# Mutating a minibinder against a Sporosarcina helix-turn-helix protein

The target is a helix-turn-helix type 11 domain-containing protein from an unclassified Sporosarcina, and the sequence here may be just one domain of it.

Target sequence: MTHYLTKHARFTNQIELHAAVHEHIDMHWRAINKTDRTVLELLHSCSVDYLAAHISHQEMQKKLKMSNSTVRRTLRKLEKLRIIQRIPFVKPELSGLGANIYVILPVAV

The binder is a 73-residue minibinder that meets it with two helices.

Starting sequence: SEEDLKEIPELEKKARKQQKKLRKLGKKLERSQKRGDEEEDPKIYKEAEKELRKYIRTLRRLRRMLEKVEEEN

The two are predicted to dock like this:
């Protein structure tokens, strides 16, 4: 019963995932603006079932009503802050259509 | 102010207590999922959501207090 996203999960349950999202927002309160928070919250909602998200930039643009450049810039910022990790495309056809895998990380020590 | 400085440690203690409870609820959910107890899972989520709202409120208040202290310096 292991979904392909589950192997990338950094949490074992949705409760700790949800708490971590808010811990990141609190820790980075000076650095995180409303746009950053909105993108992170979308990734969180996409991560509820398997604790990792698989979503294209185009779908993020549509759901959030943001430009491609805004989505890309925000994702790079969240990666740099160690809030999320982009998983390199290794295989399957599922991510070949412009979709990326994003994992929300535990708060770093 | 001096009152703000005294409240910050209390809010930190409260946040740690709330975080512990959230961790315990997470472990409870893991055990329930291993058993396949699909009727218990929603109850655990509901309790966790209630505690998470408290935790978010505590973190928000703590941030406001820290910002206030910083501006007074």
């Amino acid at each position: 019963m292991t979904h392909y996203l589950t192997k990338h999960a950094r949490f074992t349950n949705q409760i700790e995932l949800h708490a971590a999202v808010h811990e990141h927002i609190d820790m980075h309160w000076r650095a995180i603006n409303k746009t950053d928070r909105t993108v992170l919250e979308l990734l969180h909602s996409c991560s509820v079932d398997y604790l990792a998200a698989h979503i294209s930039h185009q779908e993020m643009q549509k759901k959030l009503k943001m430009s491609n450049s805004t989505v890309r810039r925000t994702l790079r910022k969240l990666e740099k802050l160690r809030i999320i990790q982009r998983i390199p495309f290794v295989k399957p056809e599922l991510s070949g259509l412009g979709a990326n895998i994003y994992v929300i990380l535990p708060v770093a020590v | 102010s001096e009152e703000d400085l005294k409240e910050i440690p209390e809010l930190e203690k409260k946040a740690r207590k709330q975080q512990k409870k959230l961790r315990k609820l997470g472990k409870k959910l893991e055990r329930s999922q291993k058993r396949g107890d699909e009727e218990e899972d929603p109850k655990i989520y509901k309790e966790a959501e209630k505690e998470l709202r408290k935790y978010i409120r505590t973190l928000r208040r703590l941030r406001r207090m820290l910002e206030k202290v910083e501006e007074e310096n």

The site on the target begins at loop residues T12 and N13 and continues along a helical stretch from Q14 to R30. It mixes nonpolar side chains (I15, A19, W29) with histidines (H18, H22) and acids (E16, E23, D26).

All structures and changes in binding here come from computation, not measurement. Each mutant is built from and compared with the working design, meaning the best one so far, which is initially the starting sequence.

## 1. Q33R and R63K

If Q33R and R63K are made together, binding to the target is predicted to be far poorer. Binder Q33, on helix 1, only grazes target Q14, while binder R63, on helix 2, rests against target W29. The mutant cannot be placed confidently on the target, so there are no new contacts to read. Lysine lacks the flat guanidinium group that suits arginine to an aromatic ring, which may matter, but either mutation could be responsible.

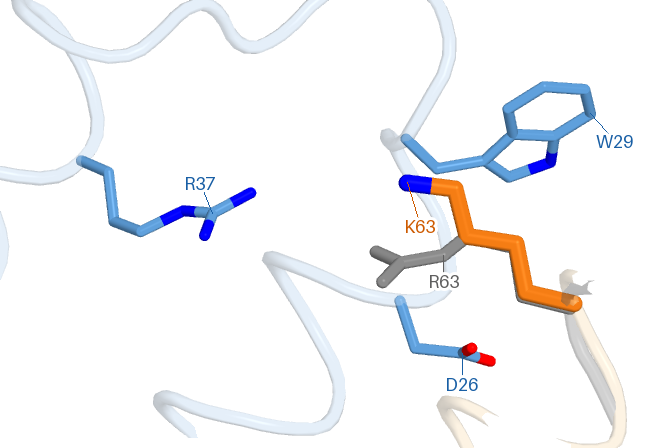
R63K overlaid on the working design's pose, with the old side chain in gray, the new one in orange and target D26, W29 and R37 in blue. Throughout, dashed lines are the polar contacts of just the one model drawn; the discussion ignores those that don't recur across predictions.

## 2. L25I and E70D

The L25I and E70D variant of the binder is predicted to lose much of its affinity. Binder L25, on helix 1, brushes target I15, and binder E70, on helix 2, has no lasting contact with the target. Both mutations look conservative, yet no reliable binding mode emerges. Isoleucine and aspartate are both poorer helix formers than the residues they replace, which is a possible cause. The contacts alone don't explain it.

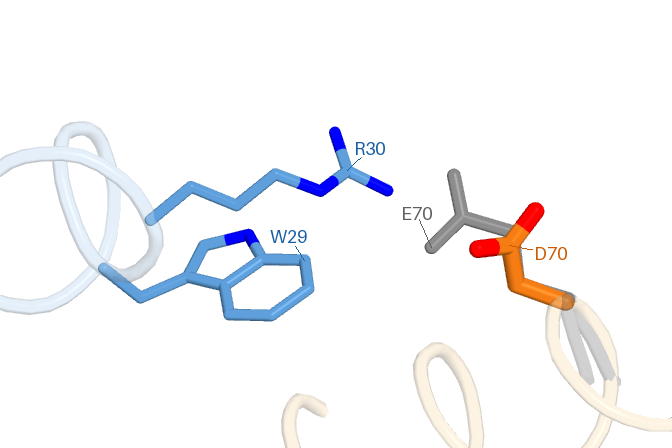
E70D overlaid on the working design's pose, with target W29 and R30.

## 3. E49T

Under E49T, the computed affinity of this binder moves sharply downward. Binder E49 sits on helix 2, just within reach of target H18, and with threonine there the binder's placement becomes uncertain. So light a contact hardly accounts for the loss. Threonine is shorter, uncharged and branched at the beta carbon, so it might weaken the helix or remove a useful charge.

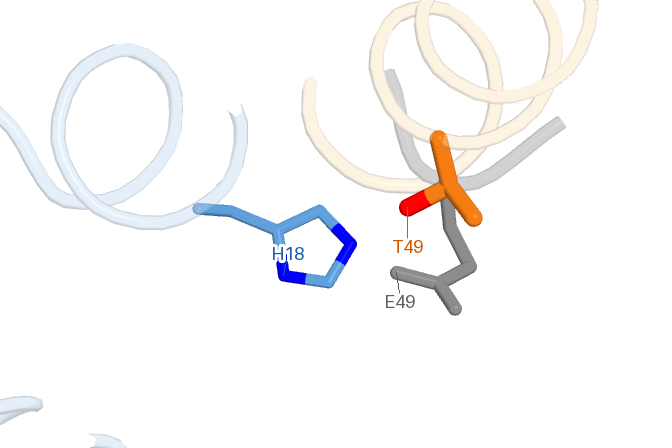
E49T beside target H18.

## 4. L52M

With L52M, binding is expected to be much poorer. Binder L52, on helix 2, lies in the middle of the site against target H18, A19 and H22. Methionine is also hydrophobic, but the mutant yields no dependable complex. My reading is that this patch cares about shape, and that compact, branched leucine fits it better than a longer, more flexible chain.

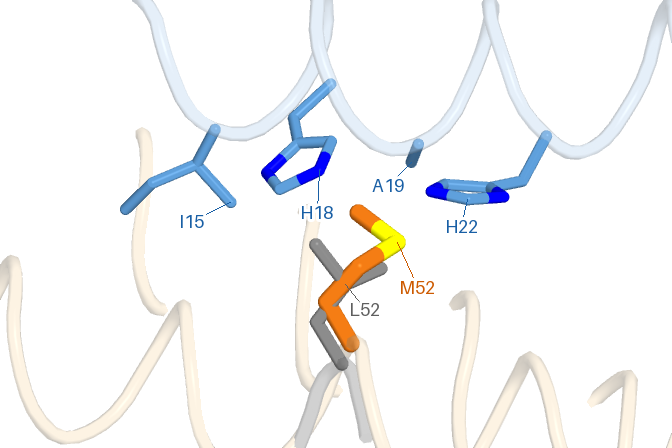
L52M overlaid on the working design's pose, with target I15, H18, A19 and H22.

## 5. L25V

The L25V variant loses a great deal of predicted affinity. Leucine at this helix 1 position makes only glancing contact with target I15, and the valine mutant has no clear position on the target. Valine has less reach and is less comfortable in a helix, so the cost may lie in how the binder supports its own binding face.

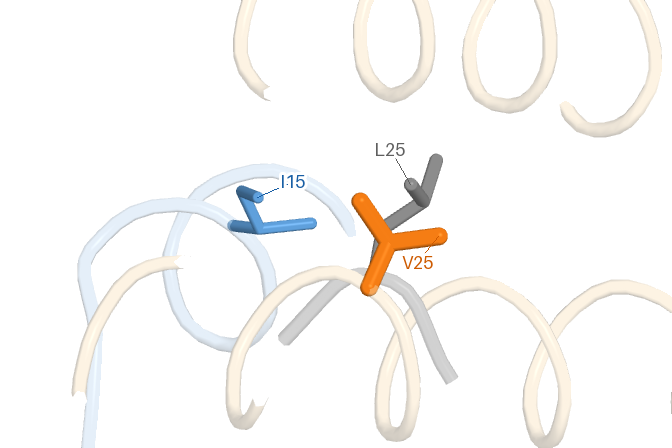
L25V beside target I15.

## 6. G26W

Under G26W, modelled affinity falls steeply. Binder G26, on helix 1, lightly touches target N13 and I15. A glycine close enough to touch the target may leave little room for a side chain, and tryptophan is the largest of all. Crowding is a reasonable guess, though the mutant gives no trustworthy structure to check it against.

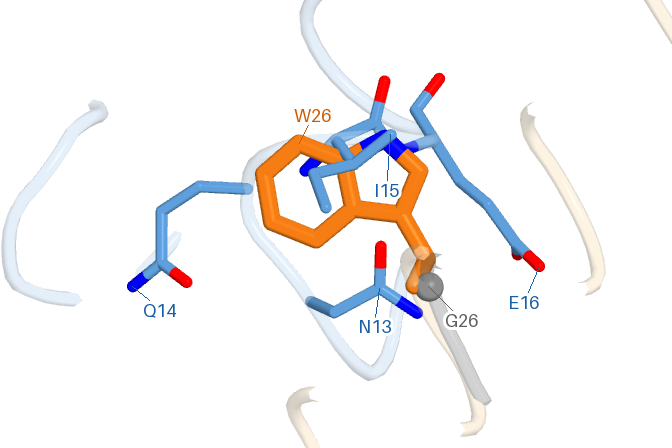
G26W overlaid on the working design's pose, with target N13, Q14, I15 and E16.

## 7. E67W

If E67W is made, predicted binding is far poorer. Binder E67, toward the end of helix 2, lies against target W29. Two tryptophans could stack in principle, but no convincing arrangement of the complex appears. The bulky ring may not fit where glutamate does, and it also gives up glutamate's ability to accept a hydrogen bond.

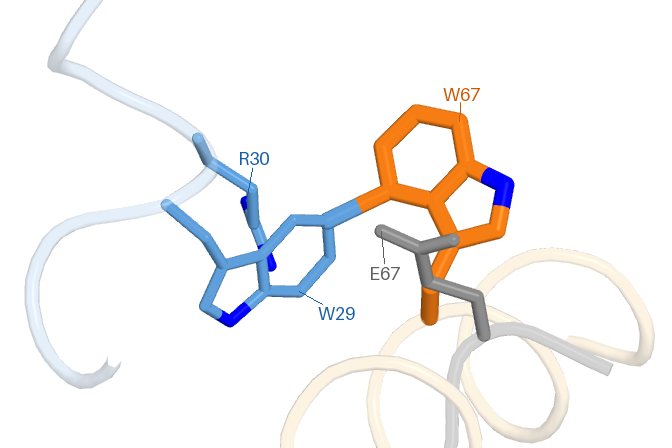
E67W with target W29 and R30.

## 8. L59I

The L59I variant is computed to lose affinity heavily. Binder L59, on helix 2, skims target D26, and the isoleucine mutant has no well-defined way of docking. The two side chains are isomers, so neither size nor charge is the issue. Moving the branch next to the backbone may disturb the helix or its packing, but the contacts offer little evidence.

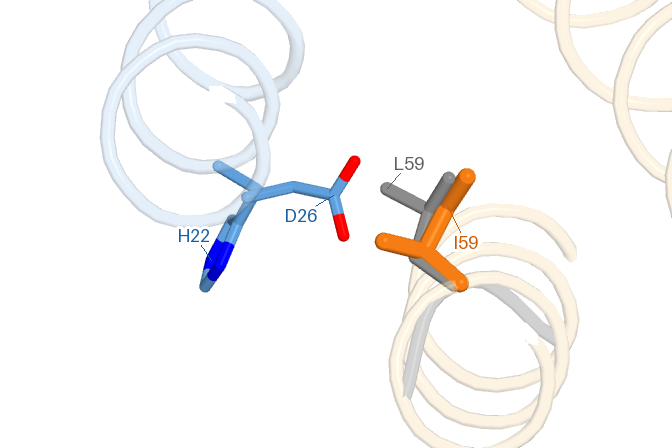
L59I overlaid on the working design's pose, with target H22 and D26.

## 9. Y45V

Under Y45V, predicted affinity drops a long way. Binder Y45, on helix 2, leans on target Q14 near the loop end of the site. With valine, the binder's position is unresolved. A short, beta-branched side chain plausibly fails to span the gap to the target that tyrosine covers.

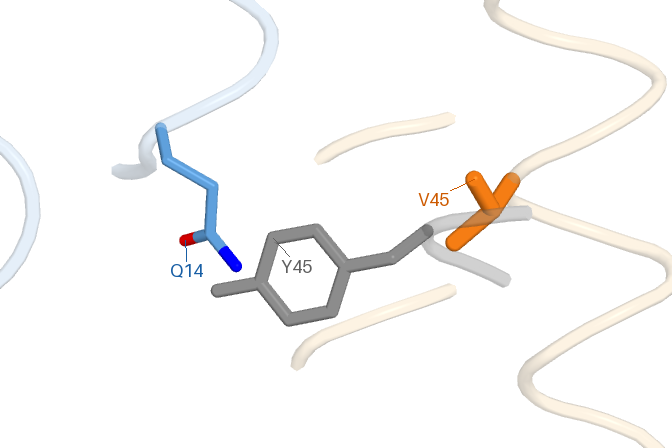
Y45V beside target Q14.

## 10. L25D

With L25D, binding is expected to be much weaker. The light contact between binder L25 and target I15 is nonpolar, and the mutant produces no credible complex. Aspartate puts a charge beside that hydrophobic side chain and is also a poor helix former. Either could contribute, although the valine result shows that a charge isn't needed for a loss here.

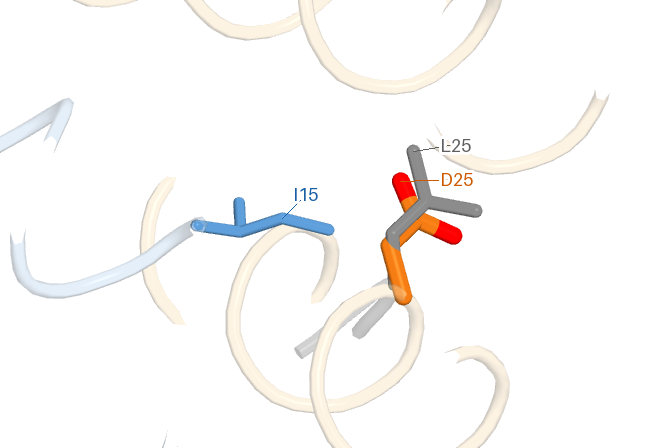
L25D beside target I15.

## 11. L29M

The L29M variant gives up much of its modelled affinity. Binder L29, on helix 1, packs against target I15, which binder A48 also contacts from helix 2. The methionine mutant cannot be positioned with any certainty. As at binder position 52, being hydrophobic seems insufficient, and leucine's shape may be what fits.

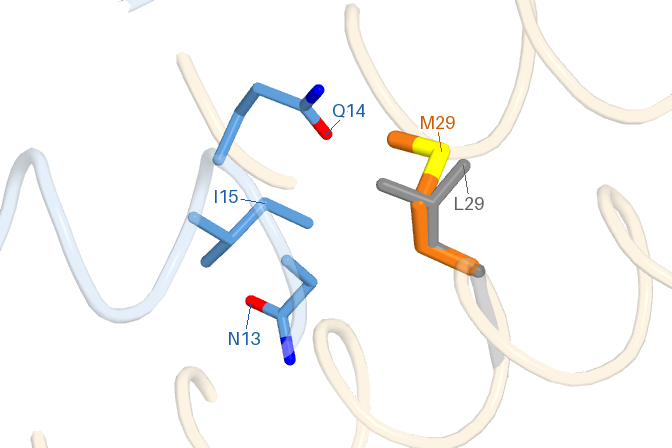
L29M overlaid on the working design's pose, with target N13, Q14 and I15.

## 12. G26D

Under G26D, computed affinity moves far downward. Where the binder's glycine allows a close approach to target N13 and I15, aspartate adds both bulk and a charge that is costly to bury. No reliable bound structure results. Since two very different side chains both do badly here, lack of space is the simplest inference.

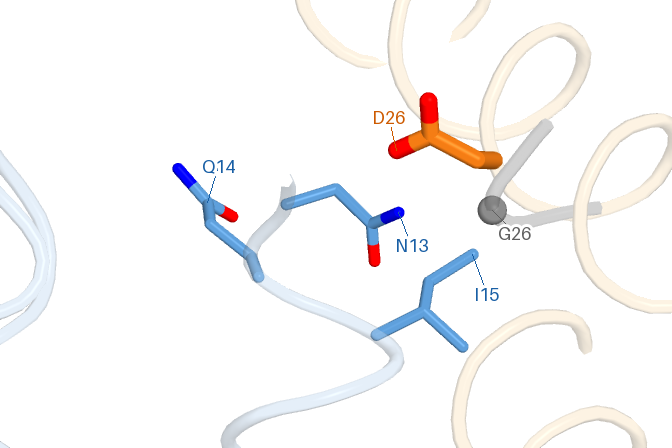
G26D with target N13, Q14 and I15.

## 13. L52E

If L52E is made, binding is predicted to be far poorer. Glutamate could conceivably pair with target H18 or H22, but no settled complex supports that idea. The mutation removes the leucine that covers those rings and target A19. Taken with L52M, this suggests that the patch needs a nonpolar side chain of a particular shape.

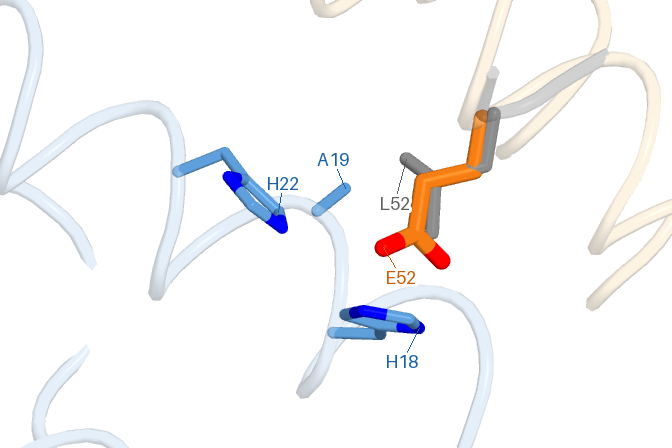
L52E overlaid on the working design's pose, with target H18, A19 and H22.

## 14. L25K

The L25K variant suffers a large predicted loss of affinity, so the starting sequence remains the working design. Lysine replaces the binder leucine at the edge of target I15, and the docking is again uncertain. Lysine is comfortable in helices, so helix preference alone can't explain this position. Valine, aspartate and lysine all lack leucine's full nonpolar bulk, which may matter more than its faint target contact implies.

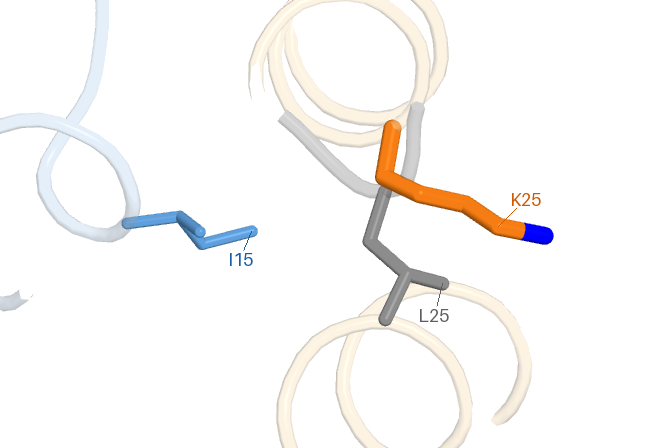
L25K beside target I15.

## 15. M65L

Under M65L, the predicted affinity of this binder moves upward. Binder position 65 is on helix 2, and neither methionine nor leucine keeps up any contact with the target, so the contacts don't explain the gain. Leucine may steady the binder's own packing and help the interface indirectly. M65L is carried into the working design.

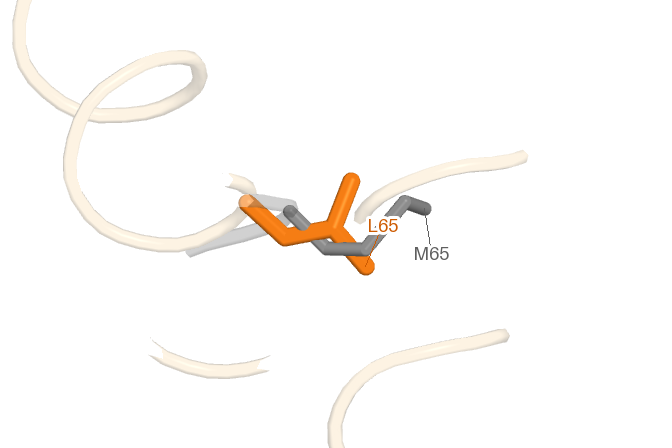
M65L, with no target residue near enough to be drawn.

## 16. Y45L

If Y45L is added, binding is expected to be far better. In the working design, which now carries M65L, binder Y45 only grazes target Q14. Leucine at the same spot on helix 2 packs against both Q14 and I15 of the target, extending the nonpolar cover around I15.

Leucine probably fits more closely than the broad tyrosine ring while having the reach that valine lacks. Y45V was made without M65L, however, so that comparison is imperfect. The working design now has M65L and Y45L.

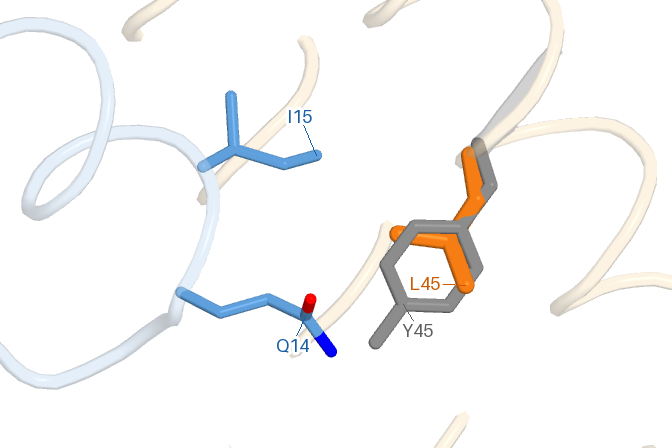
Y45L with target Q14 and I15.

## 17. Q19M

The Q19M variant is predicted to lose affinity. Binder Q19, on helix 1, hydrogen-bonds to target E23. Methionine lies against target A19 and E23, but it cannot donate a hydrogen bond to the carboxylate. The added packing apparently doesn't repay the loss of a polar partner, and the mutation is not kept.

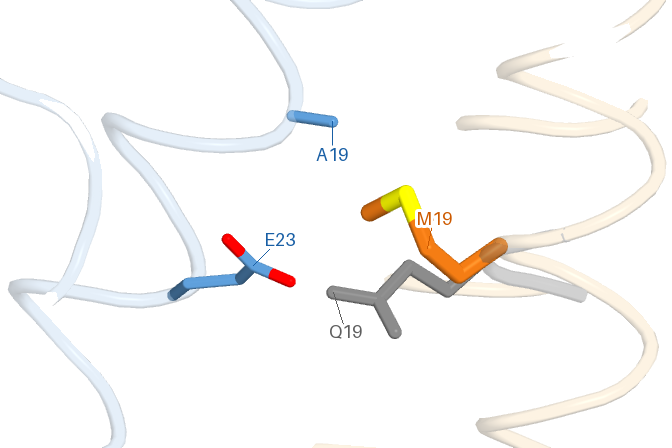
Q19M with target A19 and E23.

## 18. Q19K and I56V

Under Q19K and I56V together, computed affinity rises. On helix 1, binder K19 forms a salt bridge with target E23 in place of glutamine's hydrogen bond. On helix 2, the smaller V56 still rests on target H22, as isoleucine does.

The charge pair is an appealing explanation, and it agrees with Q19M in suggesting that target E23 prefers a polar partner. Neither mutation is tested alone, though, so the credit belongs to the pair. Both are carried forward.

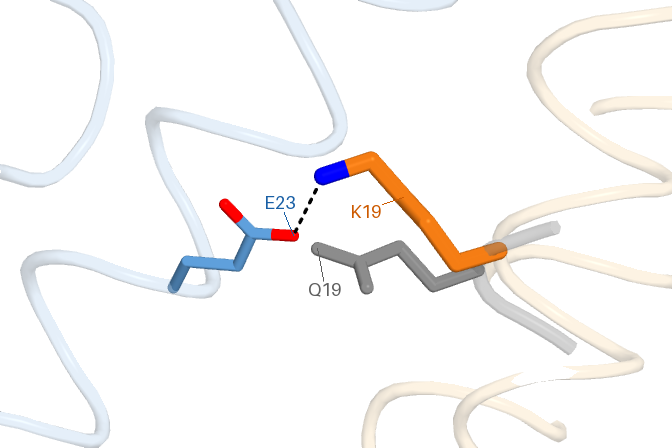
Q19K beside target E23.

## What this target wants from a binder

The best design overall is mutant 18, which carries Q19K, Y45L, I56V and M65L. It is predicted to bind far better than the start, and its interface is modelled with confidence.

Final sequence: SEEDLKEIPELEKKARKQKKKLRKLGKKLERSQKRGDEEEDPKILKEAEKELRKYVRTLRRLRRLLEKVEEEN

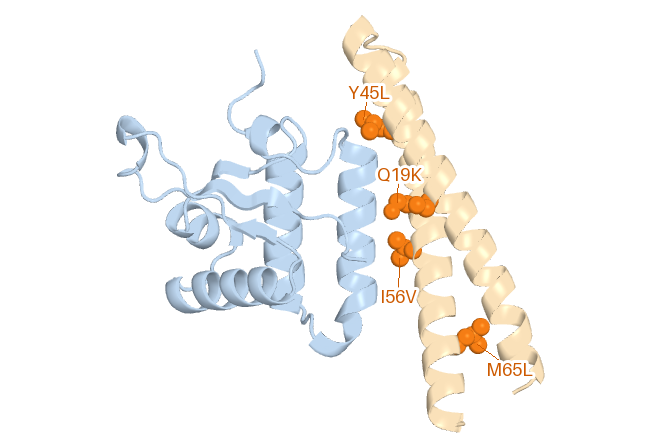
The whole final complex, with the target in pale blue, the binder in pale orange and the side chains that differ from the start as orange spheres.

The predictions favor compact nonpolar side chains around target I15. Binder L22, L29, L45 and A48 surround it, with L29 and L45 also reaching target Q14. In the middle of the site, they favor leucine at binder position 52 against target H18, A19 and H22, with binder V56 sharing H22 and binder L59 resting on target D26.

The target's polar groups are modelled with matching partners. Target E23 takes a salt bridge from binder K19 and a hydrogen bond from binder Y55. Binder R63 pairs with target D26 and lies against target W29, to which binder E67 hydrogen-bonds. At the other end, binder E30 hydrogen-bonds to target T12 and N13, although it sits near the like charge of target E16, which binder R23 packs against.

As for what to avoid in the binder, the predictions disfavor bulk or charge at G26, methionine at 19, 29 or 52, glutamate at 52, valine at 45 and tryptophan at 67. They also favor leaving L25, E49 and L59 as they are. Apart from Q19M, these losses all arise in the starting design, where even mild mutations erase a confident binding mode. That interface may simply be marginal, so they are weaker evidence about each position than their size suggests.